Client: How can a nanobody cover a site where greasy methionines, leucines and prolines lie among charged side chains? The target is the bacterial YcgL domain-containing protein AXW15_07315.

Target: MKICSVYLSSRKDEMYLYVDKRDKLSKVPEALLEMFGAAKLVMDIPLTAKRKLARVDVDKVVAGLEEKGYYLQMPPPKDDYMLDLHKDRPESGVR

Starting nanobody: EVQLVESGGGLVQPGGSLTLSCAASGFTFSLSLMAWYRQAPGKKRELVAYIFGNDVTSYMKSVKGRFTISRDNAKNSVYLQMNSLRAEDTAVYYCAAIPRDDSDLYWGQGTLVTVSS

Computed backbone of the complex, before any changes:
């Protein structure tokens, strides 16, 4: 029903912002956007589907969107440097 | 509860140095992003530097080469070493944190740095 947009940070690999597509980045604090840098839209995913994403907890994303209007995914801890986001497949896309 | 307490601000002459400290509590410090922001009178708060738990750092152009951010995970503290200070560095400096687990941006109360003859 609602669509989540996923943005990649220009300043740090594997750092993403999840937002409601209708809002884009408008709910994200300006200070956080300054740290995040230029944001590149990489995908849209439906929020209402029960999905398994390999490297992000969908329930945390949903909670962040409901509470604040965004969710920030930080890069993995250093002992997990090569978190392979290329193996993470968004659920079959709704177009 | 997340708490961030800055210290080390004060009055310094141009060309001088100061070290700011920020003591953190209420979250897993070693996994968090820590940052310094500043706000000069009548201006927007701006990012100065940030440091990830894995010691990756970034600096804004205006301070690169003069300021150094560092962290001590054993003391739950982040530092900003400021050298070659200029009048335009005068601002309230804020410690900020993004804990890994909750994605929120938290702020300290700020510490005033005044660079003046």
């Amino acid at each position: 029903m609602k669509i989540c947009s996923v943005y990649l940070s220009s300043r740090k690999d594997e750092m993403y912002l999840y937002v409601d597509k209708r809002d884009k980045l408008s709910k994200v604090p300006e200070a956080l956007l300054e740290m995040f840098g230029a944001a590149k839209l990489v995908m849209d995913i439906p929020l209402t589907a029960k999905r398994k994403l390999a490297r992000v907890d969908v329930d945390k994303v949903v909670a962040g969107l409901e509470e604040k209007g965004y969710y920030l995914q930080m890069p993995p801890p250093k002992d997990d440097y090569m978190l392979d986001l290329h193996k993470d497949r968004p659920e079959s896309g709704v177009r | 509860e997340v708490q961030l307490v800055e210290s080390g601000g004060g009055l310094v002459q141009p060309g001088g140095s100061l070290t700011l400290s920020c003591a953190a509590s209420g979250f897993t410090f070693s996994l968090s992003l820590m940052a310094w922001y500043r706000q000069a009178p009548g201006k927007k708060r701006e990012l100065v530097a940030y440091i990830f738990g894995n010691d990756v750092t970034s600096y804004m152009k205006s301070v690169k080469g003069r300021f150094t951010i560092s962290r001590d995970n054993a003391k739950n503290s982040v530092y900003l070493q400021m050298n070659s200070l200029r009048a335009e560095d005068t601002a309230v400096y804020y410690c900020a944190a993004i804990p890994r687990d909750d994605s929120d941006l938290y702020w300290g109360q700020g510490t005033l740095v005044t660079v003046s003859s």

Consultant: We can compare variants with the reference, meaning the best design so far. All structures and outcomes here are computed, not measured, and real binding may differ. Numbering is sequential along each chain, without antibody conventions.

Client: What should Ser58→Arg + Ser103→Asp + Leu105→Phe do to binding? Ser58 grazes target Arg11, Ser103 contacts target Tyr71 and hydrogen-bonds to Leu72's backbone, and Leu105 rests on target Ala31 and Leu32.

Consultant: Weaken it, by prediction. Arg58 and Phe105 change few contacts, while Asp103 loses target Leu72 and forms a salt bridge with Lys68. That may be a poor exchange, but the trial isolates no substitution.

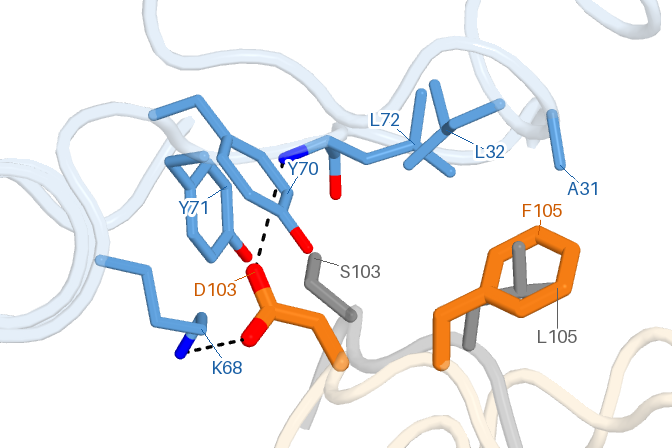
Ser103→Asp + Leu105→Phe near target Ala31, Lys68 and Leu72, with old side chains gray, new ones orange and target residues blue. The close-ups each come from a single predicted structure, whose polar contacts are dashed; the text follows the consensus of the predictions, so the two can differ.

Client: Does Ser32→Leu + Phe52→Leu + Asp55→Tyr strengthen the hold? Only Phe52, in CDR2, has steady contacts, with target Lys12, Met15 and Pro75.

Consultant: Yes, predicted binding strengthens, and this becomes the reference. Leu52 keeps only target Pro75, and the other new residues make no steady contact. Binder Tyr50 gains a hydrogen bond to target Asp13, and binder Ile98 reaches target Leu32 and Met74, suggesting closer seating.

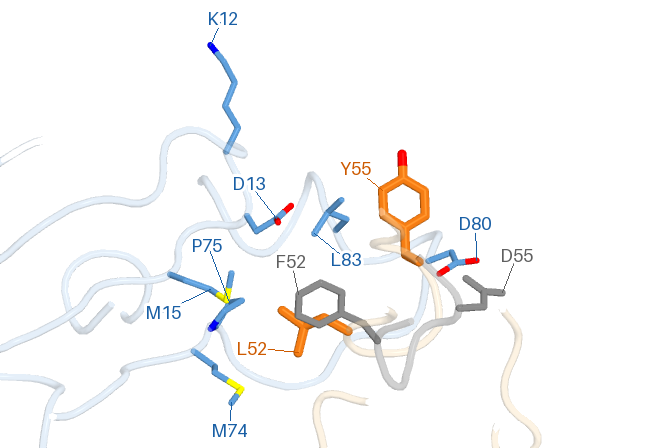
Phe52→Leu + Asp55→Tyr near target Lys12, Met15, Pro75 and Asp80.

Client: Does Asp104→Thr reduce binding? This CDR3 aspartate forms a salt bridge with target Lys68.

Consultant: No, computed binding increases, so Thr104 is carried forward. It only brushes target Lys68 and Tyr70. Perhaps the salt bridge does not repay the cost of stripping water from aspartate.

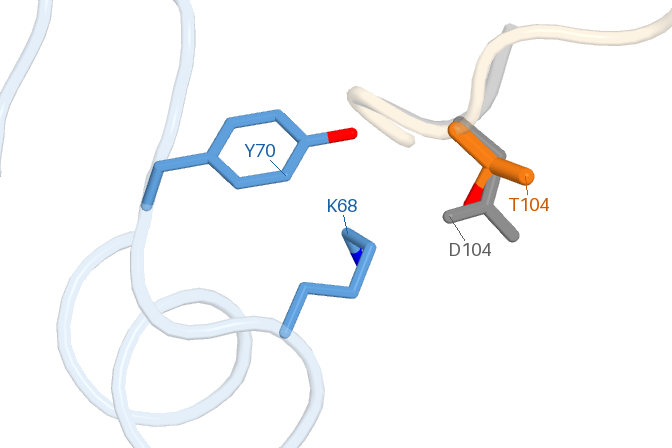
Asp104→Thr beside target Lys68 and Tyr70.

Client: Pro99 in CDR3 hardly meets target Met74. Does Pro99→Asp bind more tightly or more loosely?

Consultant: Neither; it is predicted to bind about as well, and the reference stands. Aspartate is equally peripheral, which probably explains the tolerance.

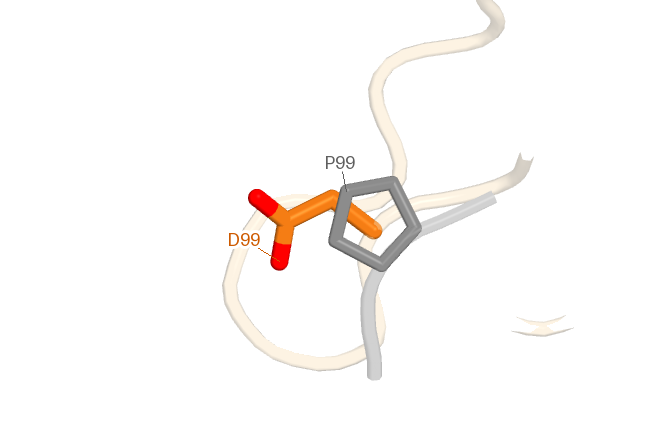
Pro99→Asp, with no target residue near enough to draw.

Client: Suppose someone swaps in Leu33→Ile + Tyr55→Gly + Arg100→Tyr. Leu33 lies against target Met35 and Met74, and Tyr55 now touches target Asp80. Arg100 contacts target Met74 and Pro77 and hydrogen-bonds to Pro75's backbone. Is that an upgrade?

Consultant: No, a large predicted downgrade. Ile33 retains both methionines, Gly55 loses contact, and Tyr100 touches target Met74 and Pro75 without the hydrogen bond. That loss or isoleucine's branching could matter, but the effects cannot be separated.

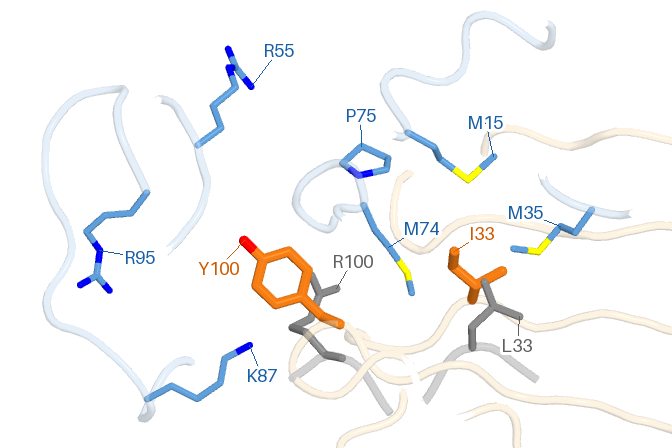
Arg100→Tyr + Leu33→Ile near target Met35, Met74 and Pro75.

Client: What would you expect from Leu33→Gln alone, at that CDR1 position against the target's methionines?

Consultant: Much weaker predicted binding. Gln33 keeps target Met74 but loses Met35. A polar amide probably suits this oily patch poorly.

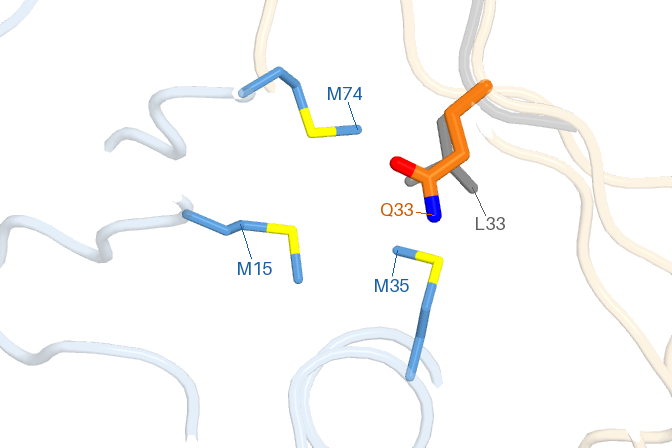
Leu33→Gln among target Met15, Met35 and Met74.

Client: Does the shorter Leu33→Asn strengthen the hold on those methionines?

Consultant: No, modelled binding gets weaker. Asn33 also loses target Met35, again suggesting a need for hydrocarbon. The contacts do not explain why it suffers less than glutamine.

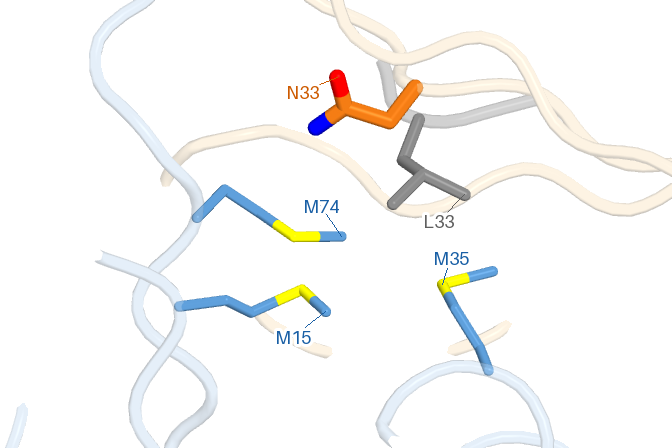
Leu33→Asn among target Met15, Met35 and Met74.

Client: Does Tyr55→Gly + Val56→Asp + Asp102→Ser reduce binding? Tyr55 touches target Asp80, Val56 touches target Lys12, and Asp102 pairs with target Lys68.

Consultant: No, predicted binding holds, and the reference stays. Gly55 loses contact, Asp56 forms a salt bridge with target Lys12, and Ser102's backbone hydrogen-bonds to target Lys68. Gains and losses may cancel, or all be small.

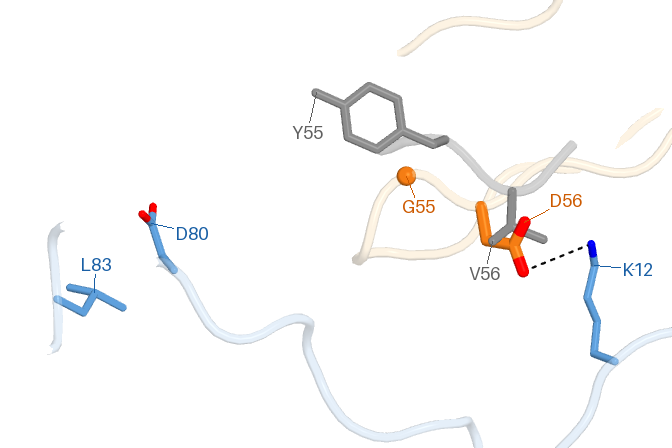
Val56→Asp + Tyr55→Gly near target Lys12, Asp80 and Leu83.

Client: Ile98 in CDR3 nestles against target Leu32, Leu72 and Met74. Is Ile98→Gln tighter or looser than the reference?

Consultant: Far looser in the prediction, with no reliable placement from which to read contacts. Burying an amide among those hydrophobic side chains is probably costly.

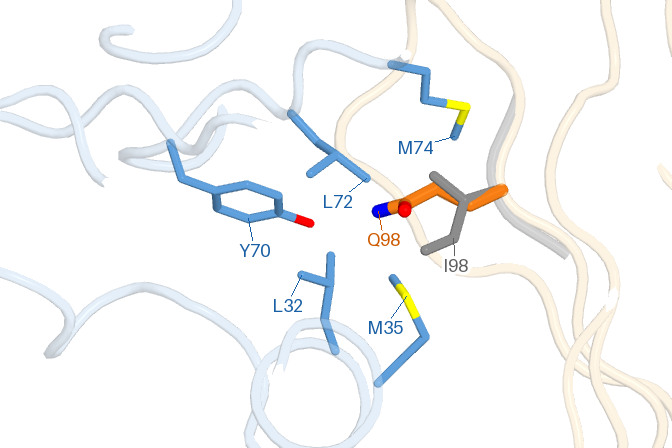
Ile98→Gln laid onto the earlier design's pose, near target Leu32, Leu72 and Met74.

Client: Gly53 in CDR2 has no steady contact. Would Gly53→Ala be an upgrade?

Consultant: Yes, a predicted upgrade, and it joins the reference. Ala53 and binder Leu31 both meet target Pro77, while binder Tyr50 gains a hydrogen bond to target Asp13. The methyl plausibly fills a gap beside the proline ring, and may stiffen the loop.

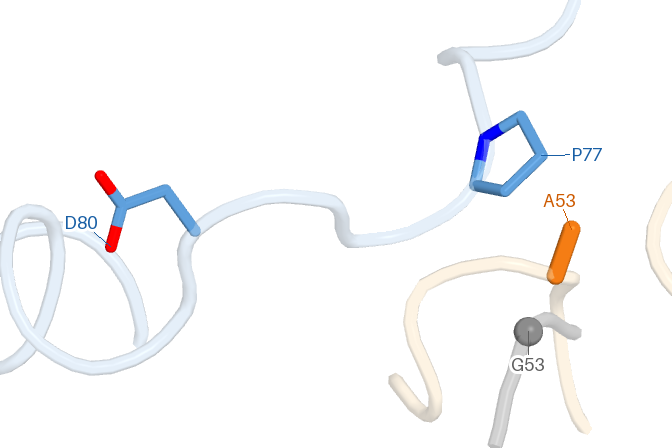
Gly53→Ala beside target Pro77 and Asp80.

Client: Ser30 in CDR1 skims target Pro77. What should Ser30→Arg do?

Consultant: Probably nothing to predicted binding, so serine stays. Arg30 forms a salt bridge with target Asp80, but binder Arg100 loses its hydrogen bond to target Pro75, possibly offsetting the gain.

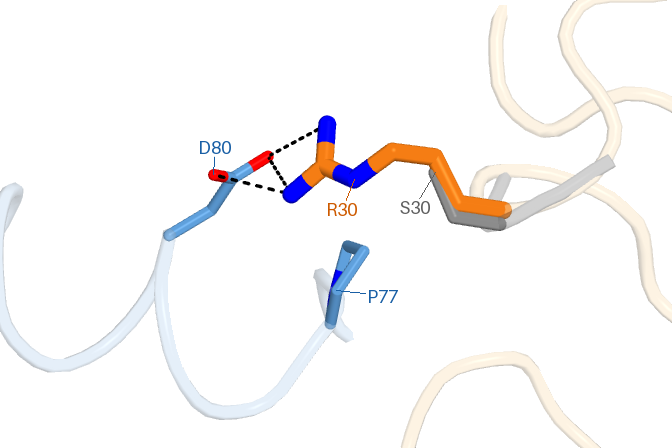
Ser30→Arg beside target Pro77 and Asp80.

Client: Does Tyr50→Trp + Val56→Ile + Ser103→Arg strengthen binding? Tyr50 contacts target Arg11, Asp13 and Met35, Val56 grazes target Asp13, and Ser103 lies along target Tyr70, Tyr71 and Leu72.

Consultant: No, computed binding gets far weaker, and the variant cannot be placed with confidence. Every substitution adds bulk, so crowding is plausible, though this trial cannot say where.

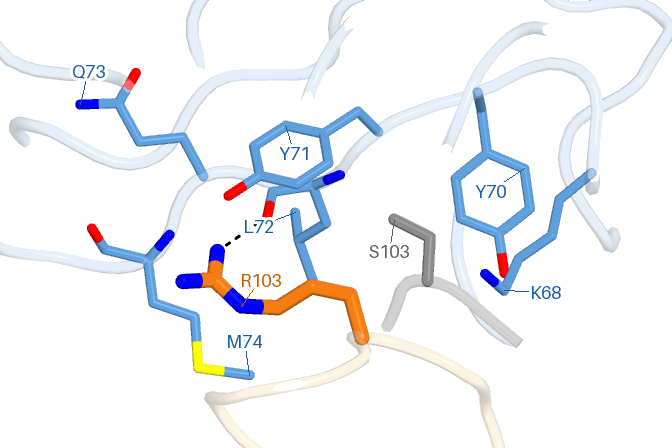
Ser103→Arg near target Tyr70, Tyr71, Leu72 and Gln73.

Client: Binder Leu32 has no steady target contact. Does reverting it, Leu32→Ser, reduce binding?

Consultant: No, modelled binding holds, and the reference keeps leucine. Serine makes no steady contact either, so this position probably contributes little to the earlier combined gain.

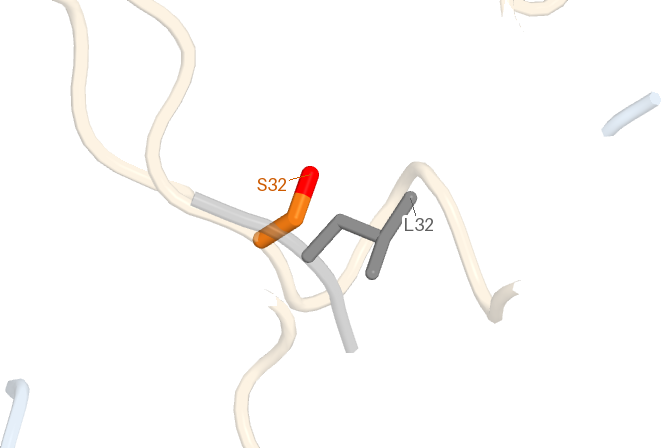
Binder Leu32→Ser, with no target residue near enough to draw.

Client: Does Ser103→Arg alone bind more tightly or more loosely? The serine hydrogen-bonds with target Tyr70 and Leu72.

Consultant: Much more loosely, by prediction. Arg103 keeps those bonds and adds one to target Tyr71, yet binder Leu52, Arg100 and Thr104 each lose some packing. A long side chain here may unsettle the wider interface.

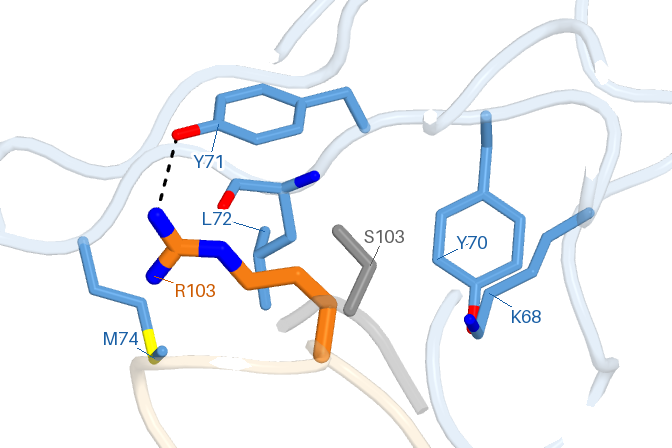
Ser103→Arg near target Tyr70, Tyr71, Leu72 and Met74.

Client: Would Ser58→Asp + Ile98→Phe + Thr104→Glu be an upgrade? Ser58 brushes target Arg11, Ile98 contacts target Leu32, Leu72 and Met74, and Thr104 now hydrogen-bonds to target Lys68.

Consultant: No, a large computed downgrade, without a dependable arrangement of the complex. Phenylalanine may overfill isoleucine's space, although the added acids could also be responsible.

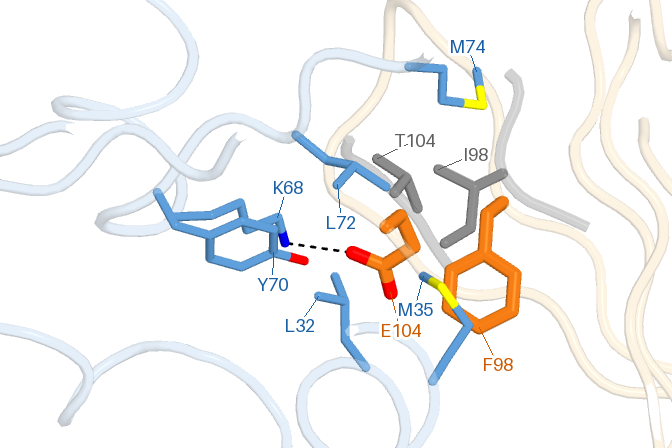
Ile98→Phe + Thr104→Glu near target Leu32, Lys68, Leu72 and Met74.

Client: What would you expect from Ser103→Lys, where serine lies along target Tyr70 to Leu72?

Consultant: Much weaker predicted binding. Lys103 reaches target Met74 but loses the hydrogen bond to Leu72. Together with aspartate and arginine, it suggests this position needs something small and uncharged.

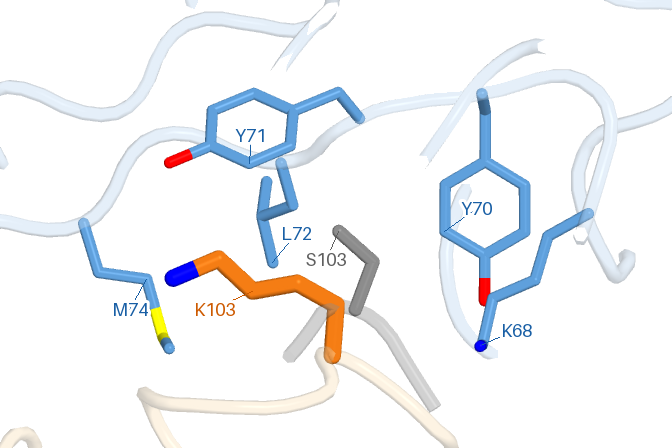
Ser103→Lys near target Tyr70, Tyr71, Leu72 and Met74.

Client: Leu52 rests against target Asp13 and Pro75. Does Leu52→Asp strengthen the hold?

Consultant: No, predicted binding gets weaker. Asp52 forms a salt bridge with target Lys12 but gives up leucine's contacts, while binder Tyr50 loses target Asp13 and binder Ala53 loses target Pro77. Repulsion from Asp13 may shift the loop.

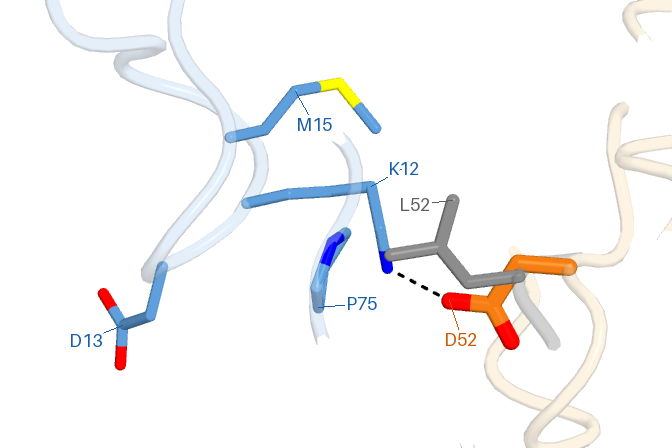
Leu52→Asp near target Lys12, Asp13 and Pro75.

Client: Which design ranks best overall?

Consultant: The one carrying Ser32→Leu + Phe52→Leu + Gly53→Ala + Asp55→Tyr + Asp104→Thr. It is predicted to bind far better than the start, with a confidently modelled interface.

Its sequence: EVQLVESGGGLVQPGGSLTLSCAASGFTFSLLLMAWYRQAPGKKRELVAYILANYVTSYMKSVKGRFTISRDNAKNSVYLQMNSLRAEDTAVYYCAAIPRDDSTLYWGQGTLVTVSS

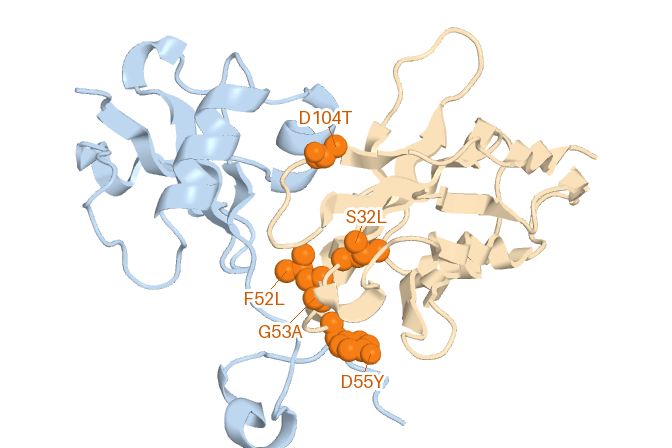
The final complex, target pale blue and binder pale orange, with side chains that differ from the start as orange spheres.

Client: What does this target want from a binder?

Consultant: The predictions favor an aliphatic center, with binder Leu33 and Ile98 covering target Leu32, Met35, Leu72 and Met74. They favor small Ser103 along target Tyr70 to Leu72, neutral Thr104 beside target Lys68, and nonpolar Leu52 and Ala53 against target Pro75 and Pro77. Binder Tyr50 and Arg100 supply hydrogen bonds, though neither is varied alone.

They disfavor amides at binder positions 33 and 98, long charged side chains at 103, and aspartate at 52. No variant that adds a salt bridge at a substituted position improves predicted binding, so close nonpolar fit appears to matter more here than extra charge pairs.